Researcher: The target is L-rhamnose mutarotase from Alteromonadales: MLKTHCLTLELNDDDELIALYEQYHQPGSVWPEVLVSIAGSGIEHMQIYRLGTLLVMVLQVNETFSFEAKALNDKNNPKVQEWERLMERFQKVASQDGETSKWQVMKPIFDLQNH

The starting antibody Fv is: VH: EVQLVESGGGLVQPGGSLRLSCAASGFTFKHGAMNWVRQAPGKGLEWVGEINLYDPAGTTHYAESVKGRFTISRDDSKNSLYLQMNSLKTEDTAVYYCARFPLFKSKKRSEKENEDPWGQGTTVTVSS VL: DIVMTQTPLSLSVTPGQPASISCKSSQSLDMPLGKVALNWVLQKPGQSPQRLIYEASKRDSGVPDRFSGSGSGTDFTLKISRVEAEDVGVYYCMQNLFDVTFGQGTKLEIK

This is the structural model for those sequences.
Amino acid sequence: MLKTHCLTLELNDDDELIALYEQYHQPGSVWPEVLVSIAGSGIEHMQIYRLGTLLVMVLQVNETFSFEAKALNDKNNPKVQEWERLMERFQKVASQDGETSKWQVMKPIFDLQNH
Amino acid sequence: EVQLVESGGGLVQPGGSLRLSCAASGFTFKHGAMNWVRQAPGKGLEWVGEINLYDPAGTTHYAESVKGRFTISRDDSKNSLYLQMNSLKTEDTAVYYCARFPLFKSKKRSEKENEDPWGQGTTVTVSS
Amino acid sequence: DIVMTQTPLSLSVTPGQPASISCKSSQSLDMPLGKVALNWVLQKPGQSPQRLIYEASKRDSGVPDRFSGSGSGTDFTLKISRVEAEDVGVYYCMQNLFDVTFGQGTKLEIK
Repeated sequence: MLKTHCLTLELNDDDELIALYEQYHQPGSVWPEVLVSIAGSGIEHMQIYRLGTLLVMVLQVNETFSFEAKALNDKNNPKVQEWERLMERFQKVASQDGETSKWQVMKPIFDLQNH
Repeated sequence: EVQLVESGGGLVQPGGSLRLSCAASGFTFKHGAMNWVRQAPGKGLEWVGEINLYDPAGTTHYAESVKGRFTISRDDSKNSLYLQMNSLKTEDTAVYYCARFPLFKSKKRSEKENEDPWGQGTTVTVSS
Repeated sequence: DIVMTQTPLSLSVTPGQPASISCKSSQSLDMPLGKVALNWVLQKPGQSPQRLIYEASKRDSGVPDRFSGSGSGTDFTLKISRVEAEDVGVYYCMQNLFDVTFGQGTKLEIK
């Protein structure tokens, strides 16, 4: 059974950068090494939606996935790190206690299946 | 209309510290990224680092040669960028420039706002 | 880091003759929407650097049309159709895909 996570991130408020960001996520533009990393991490489905400058990522993951494992593997993958560095060009990265963070996990507040 | 003015250079001994400033005018300082670039005497241009002006925290990145010793910061109220240089070495001797490196020109901005001028630079000499 | 390699590192040209400078990057500088993260910068003697070419082939304001840039992917060229005395200086290619790196520079001199 797949578990669902939702994450959020803000884009830089620049129409031309937003357009380029969206184009980077089209078929043929996402770097193959990034797609391989995602496929090998227990992520079964990933979708990203935009409203204005707000992004929402919806992940569906299997039992082998953890955020900690994904973060560690990505940190040790030079091509993924280059891709993440490139994406920072478009993303408004949040700060907390002098540290930056990109995608933030959203708190689930309602699930119909629990009712 | 875009102007960048560097200041704060001078003579400092190895192991010392120095803080450079870059005053910007002619564009909205809360957008894009600003860069520090240096040029040692008789040498080529070397990127030092950047700060993202969109981020409230100001995400920064640095060249490996200065990582851990240099810190870039900003003050949006003064339209200013800073480079704090610590543990200076003789190889840090250079003219330091601040610069903006946009990917493209925007049709929504005037030709002057789309200029990418460099300032005159400020000289840092690290010597015994 | 994306490594930028320029050739030649020094170029001596008779006035009125063409000049060509090559720049190679260690990885593709192509971006979606036909954009390319490659720039050419000139530093004349005693002056600050100035941008000549952006997006590999687009001349900046006020740059004479004798300057032309071309290339995509990892291979780029700056050409000067007729070198003039005022063109003396050091030419750098510069990538700004996600960080910034410069080529070593090509010093252009007049014979």

Modeller: Every structure and binding outcome here is a prediction from a modelled interface, not a measurement.

Researcher: Numbering sequentially along each chain, would H:E50D in CDR-H2 hurt how this binder sticks to the target?

Modeller: No, it is predicted to help. H:Asp50 keeps the glutamate's salt bridge to target Arg85 with a shorter side chain. Elsewhere, L:Phe98 gains target Trp31 while L:Leu97 loses Leu86, a trade that doesn't clearly explain the gain. This becomes the parent.

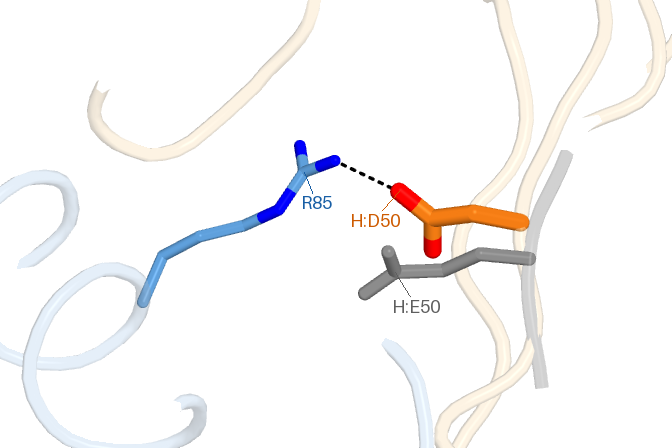
H:E50D beside target Arg85, with the old side chain gray, the new one orange and the target blue. These views use one predicted model apiece and draw its polar contacts as dashes; the discussion ignores those that don't recur across predictions.

Researcher: Does the design with H:D50E, H:R109Y and L:D99T bind more tightly than the parent?

Modeller: Yes, more tightly by prediction, so it is carried forward. The restored H:Glu50 bridges both target Arg85 and Arg89. H:Tyr109 and L:Thr99 only graze the target, but CDR-H3 rearranges its contacts, gaining hydrogen bonds to target Asp13 and Asp14 and losing a salt bridge to Asp15. No single mutation can take the credit.

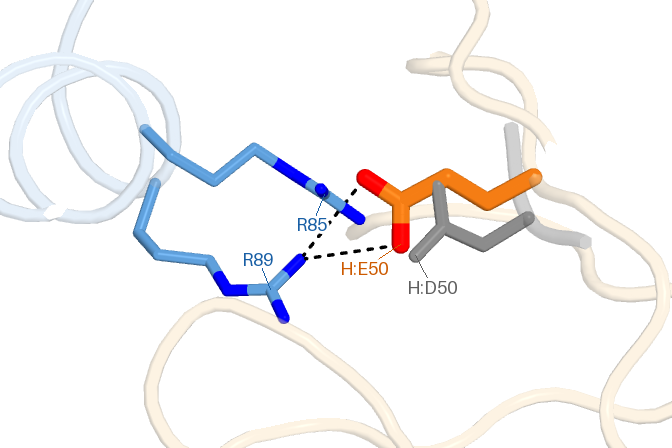
H:D50E with target Arg85 and Arg89.

Researcher: Is H:F104K in CDR-H3 harmful or helpful to the complex?

Modeller: Very harmful, in the prediction. H:Phe104 lies against target Glu16, Leu17 and Leu20 on a helix. Lysine forms salt bridges to Asp14 and Glu16, but leaves Leu20, the pose shifts, and two neighbouring hydrogen bonds disappear. Charge pairing seems a poor substitute for covering those leucines.

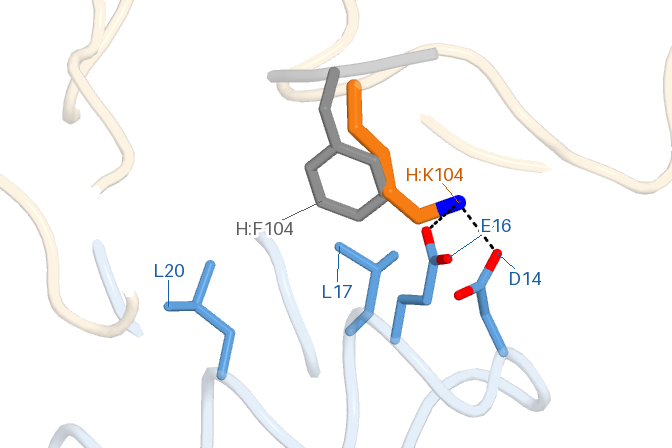
H:F104K with target Asp14, Glu16, Leu17 and Leu20.

Researcher: Would H:E50Y, H:G58N, H:T59V and L:L97Y together hurt binding?

Modeller: Yes, they're predicted to hurt badly. Neutral H:Tyr50 forfeits both arginine salt bridges, a plausible cause. H:Val59 trades a hydrogen bond to the target's Ser95 backbone for contact with Val93, which H:Asn58 just brushes. L:Tyr97 keeps the leucine's contacts.

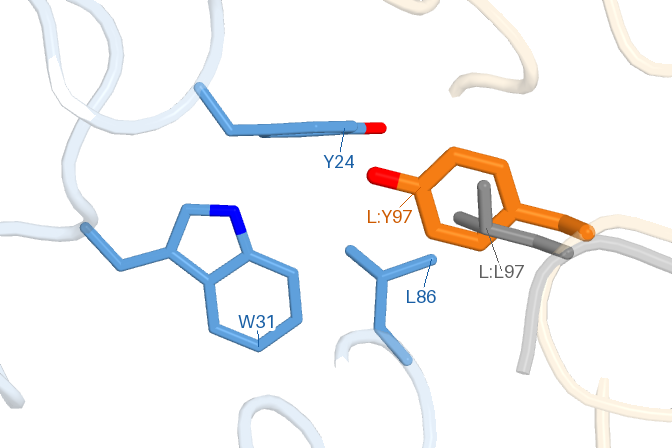
L:L97Y with target Tyr24, Trp31 and Leu86.

Researcher: Does combining H:Y54L, H:T59G, L:M31I and L:L97Y give tighter binding than the parent's?

Modeller: No, predicted binding is far weaker. In the parent, these positions touch target Asn12, Ser95, Tyr24 and Leu86 respectively, so the mutations alter three binding loops at once. The design has no reliable modelled pose, leaving the cause open.

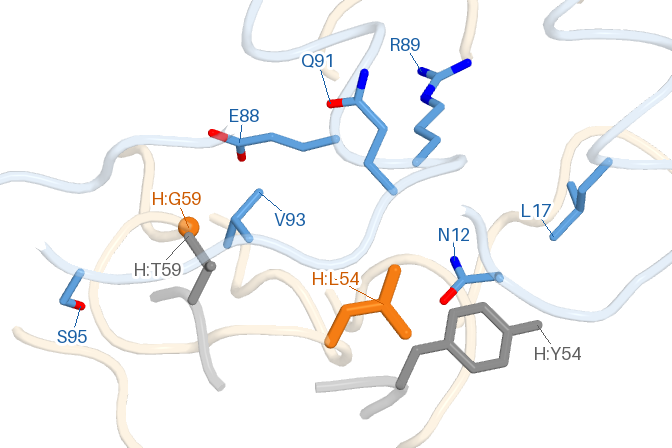
H:Y54L and H:T59G with target residues including Asn12, Leu17 and Ser95.

Researcher: Is L:P32M in CDR-L1 harmful or helpful?

Modeller: Harmful, as modelled. L:Pro32 nestles against target Leu20, Gln23 and Tyr24. Methionine reaches Ser29 but gives up Leu20, and L:Met31, L:Leu97 and H:Leu103 each lose a hydrophobic contact. Proline's compact, rigid ring may hold the loop in a shape that fits this helix.

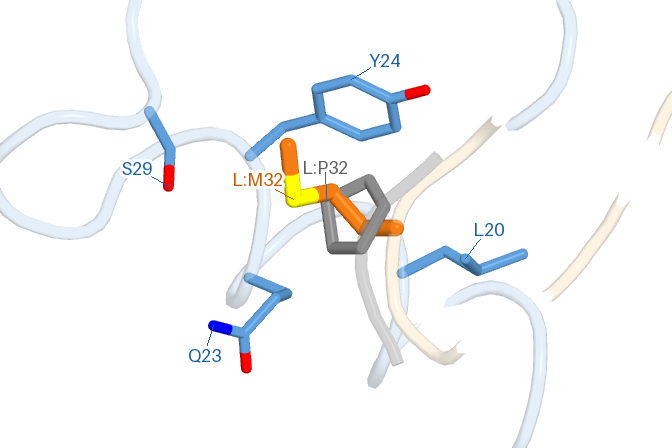
L:P32M with target Leu20, Gln23, Tyr24 and Ser29.

Researcher: Would H:F29L, H:A33T, H:P102L and H:F104V weaken the binder's hold?

Modeller: No, they're expected to help, and all four enter the parent. H:Val104 drops the phenylalanine's contact with target Glu16 but still covers Leu17 and Leu20, suggesting that a small hydrophobic side chain suffices. H:Thr33 in CDR-H1 skims target Arg89, while positions H:29 and H:102 make no lasting contact before or after. The contacts don't reveal where the gain comes from.

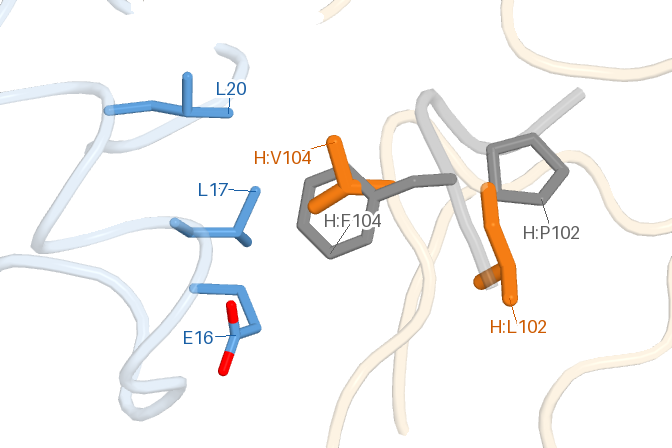
H:F104V and H:P102L with target Glu16, Leu17 and Leu20.

Researcher: Does the design with H:Y54Q, H:S106H, L:P32W and L:L33H bind more tightly than this parent?

Modeller: No, it is computed to bind far less tightly. H:Gln54 loses target Leu17, L:His33 loses Leu20 and Gln23, and H:Val104 also slips off Leu20. H:His106 preserves the hydrogen bond to target Asp14, and bulky L:Trp32 adds Ser29. Poorer hydrophobic cover of the helix probably outweighs such additions.

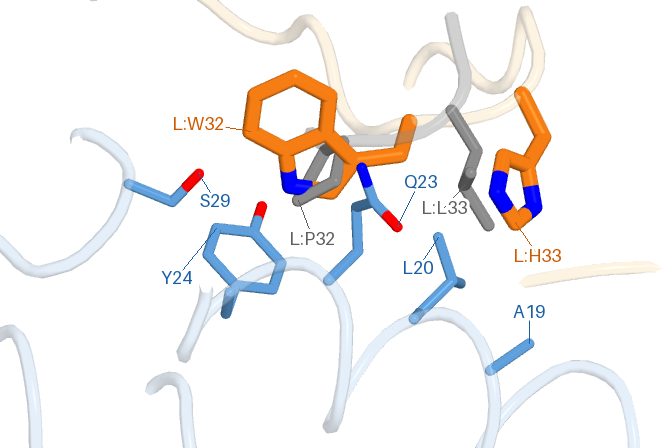
L:P32W and L:L33H with target Ala19, Leu20, Gln23, Tyr24 and Ser29.

Researcher: Are H:T33S, L:N96D and L:F98L harmful or helpful together?

Modeller: Harmful, by prediction. H:Ser33 loses a marginal contact, and L:Asp96 retains the backbone hydrogen bond to target Arg89. L:Leu98 in CDR-L3 still meets target Glu82, Arg85 and Leu86, though its backbone bond moves from Arg85 to Arg89. Leucine may cover this helix less fully than an aromatic ring, but the contacts change too little to tell.

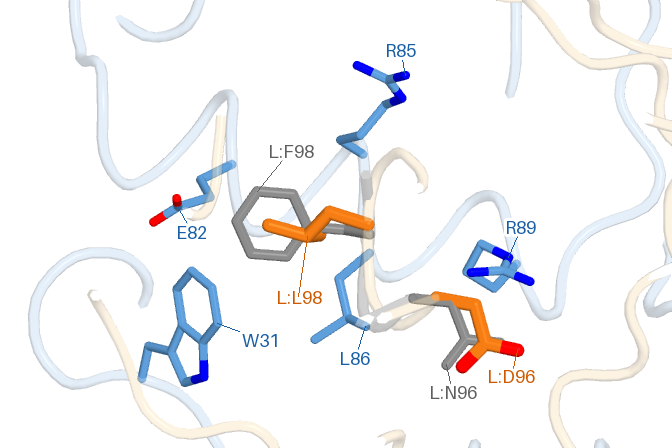
L:F98L and L:N96D with target Trp31, Glu82, Arg85, Leu86 and Arg89.

Researcher: Would H:L103F in CDR-H3 hurt binding?

Modeller: No, the prediction shows no real effect, and the parent keeps leucine. Both side chains rest on target Arg89 and Phe90. The larger ring also reaches Leu17 and Leu20, but H:Val104 loses Leu20, so the packing may mostly be redistributed between neighbours.

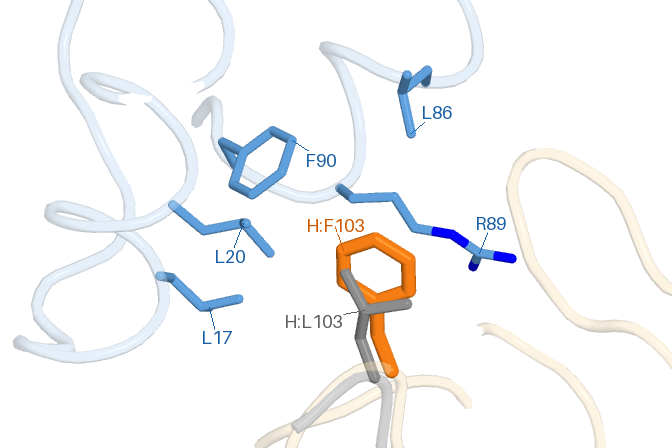
H:L103F with target Leu17, Leu20, Leu86, Arg89 and Phe90.

Researcher: Does the H:A57W, H:K108Y and L:L97S design bind more tightly than the parent?

Modeller: No, much less tightly in the model. H:Tyr108 loses the lysine's salt bridge and hydrogen bond to target Asp13. Small, polar L:Ser97 keeps its backbone bond to target Arg89 but no longer covers Leu86, and H:Trp57, despite its size, only grazes Val93. Losing both a charge pair and hydrophobic packing likely outweighs new bonds to target Asp14.

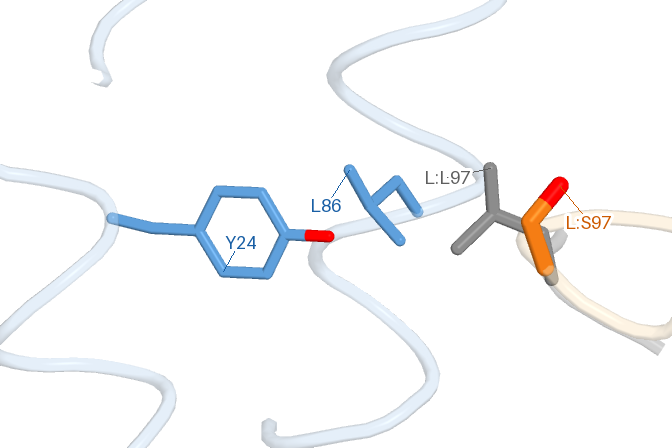
L:L97S with target Tyr24 and Leu86.

Researcher: Is the combination of H:D55S, L:M31L and L:T99N harmful or helpful?

Modeller: It is predicted to be harmful. H:Ser55 makes fuller contact with target Lys92, though without aspartate's complementary charge, and L:Leu31 still meets Tyr24. L:Asn99 bonds to target Arg85 instead of Arg89, while the L:Phe98 backbone switches the opposite way. These exchanges offer no clear explanation.

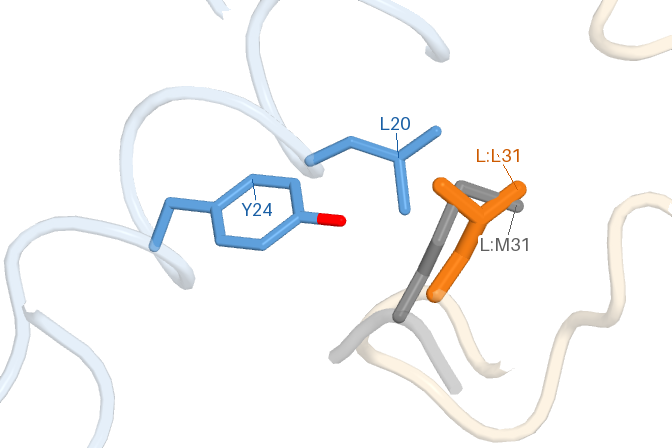
L:M31L with target Leu20 and Tyr24.

Researcher: Would H:E50R, H:S106K, L:D30S and L:L97R hurt how the binder sticks?

Modeller: Yes, a large loss is predicted. No dependable pose emerges, so any reason rests on the parent's contacts. There, H:Glu50 pairs with target Arg85 and Arg89, and L:Leu97 covers adjacent Leu86, so arginines at both positions could be repelled. The H:Ser106 bond to target Asp14 is also at risk, whereas L:Asp30 has little contact to lose.

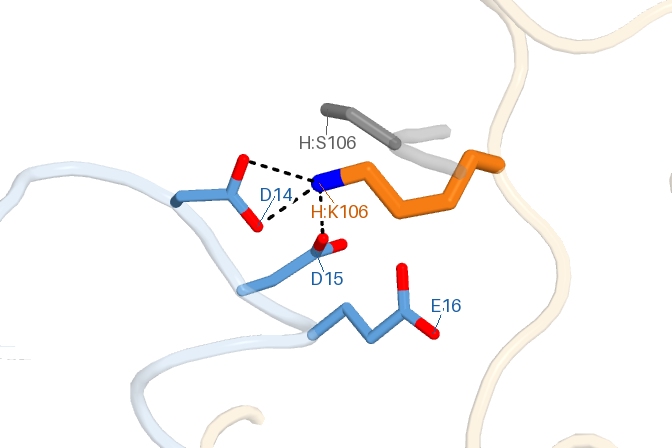
H:S106K with target Asp14, Asp15 and Glu16.

Researcher: Does the design with H:T59L, L:M31V and L:F98Q bind more tightly than the parent?

Modeller: No, its modelled binding is much weaker. L:Gln98 keeps only target Leu86, losing Glu82 and Arg85, and framework residue H:His61 also lets go of Arg85. H:Leu59 moves from target Gln96 to Val93, and L:Val31 from Tyr24 to Leu20. The broken network around Arg85 is a likely contributor.

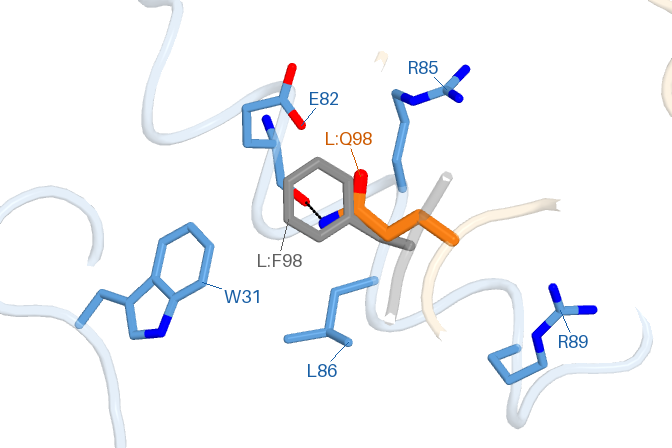
L:F98Q with target Trp31, Glu82, Arg85, Leu86 and Arg89.

Researcher: Are H:Y54G, H:A57L and L:V100I harmful or helpful to the complex?

Modeller: Harmful, according to the prediction. H:Gly54 lacks the ring that lies against target Asn12 and Leu17, and H:Val104 loses Leu20. H:Leu57 and L:Ile100 remain peripheral. New CDR-H2 contacts with target Lys92 and Val93 apparently don't compensate.

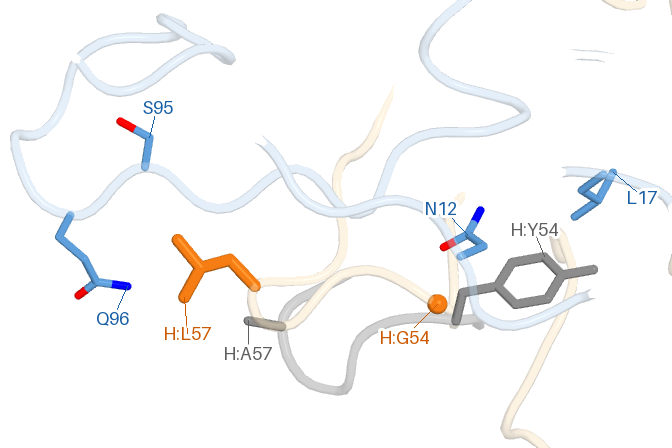
H:Y54G and H:A57L with target Asn12, Leu17, Ser95 and Gln96.

Researcher: Which design ranks highest overall?

Modeller: The one carrying H:F29L, H:A33T, H:P102L, H:F104V, H:R109Y and L:D99T, with H:Glu50 as at the start. It has a confidently modelled interface and is predicted to bind far better than the starting design.

Its sequence is: VH: EVQLVESGGGLVQPGGSLRLSCAASGFTLKHGTMNWVRQAPGKGLEWVGEINLYDPAGTTHYAESVKGRFTISRDDSKNSLYLQMNSLKTEDTAVYYCARFLLVKSKKYSEKENEDPWGQGTTVTVSS VL: DIVMTQTPLSLSVTPGQPASISCKSSQSLDMPLGKVALNWVLQKPGQSPQRLIYEASKRDSGVPDRFSGSGSGTDFTLKISRVEAEDVGVYYCMQNLFTVTFGQGTKLEIK

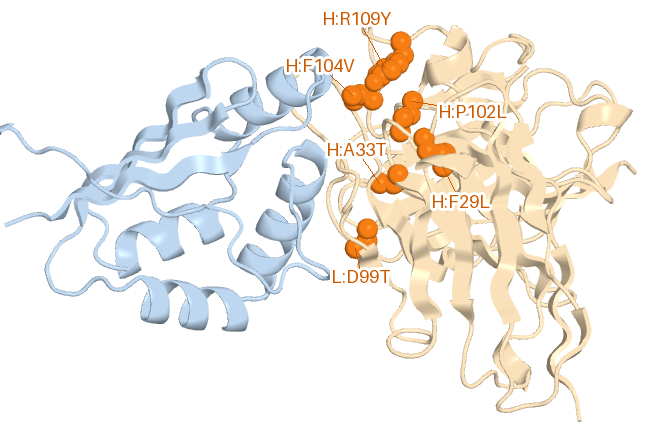
The whole final complex, with the target pale blue, the binder pale orange and side chains that differ from the start as orange spheres.

Researcher: What does this target want from a binder?

Modeller: Around target Arg85 and Arg89, the predictions favor an acid at H:50, supported by H:His61 and backbone hydrogen bonds from CDR-L3. Aspartate wins the only isolated comparison, while glutamate reaches both arginines in the best design. L:Leu97 and aromatic L:Phe98 cover target Leu86, and either leucine or phenylalanine at H:103 suits Phe90.

Along the helix bearing target Leu17, Leu20 and Tyr24, they favor hydrophobic cover from H:Tyr54, H:Val104, L:Met31, L:Pro32 and L:Leu33. At the target's acidic loop, they favor hydrogen-bond donors and positive charge, with H:Ser106 meeting Asp14 and H:Lys108 meeting Asp13.

The clearest things to avoid are lysine at H:104 and methionine at L:32. Less certainly, because those mutations come in groups, the predictions also disfavor removing the acid at H:50, shrinking H:Tyr54 or L:Phe98, and placing polar side chains over the target's leucines.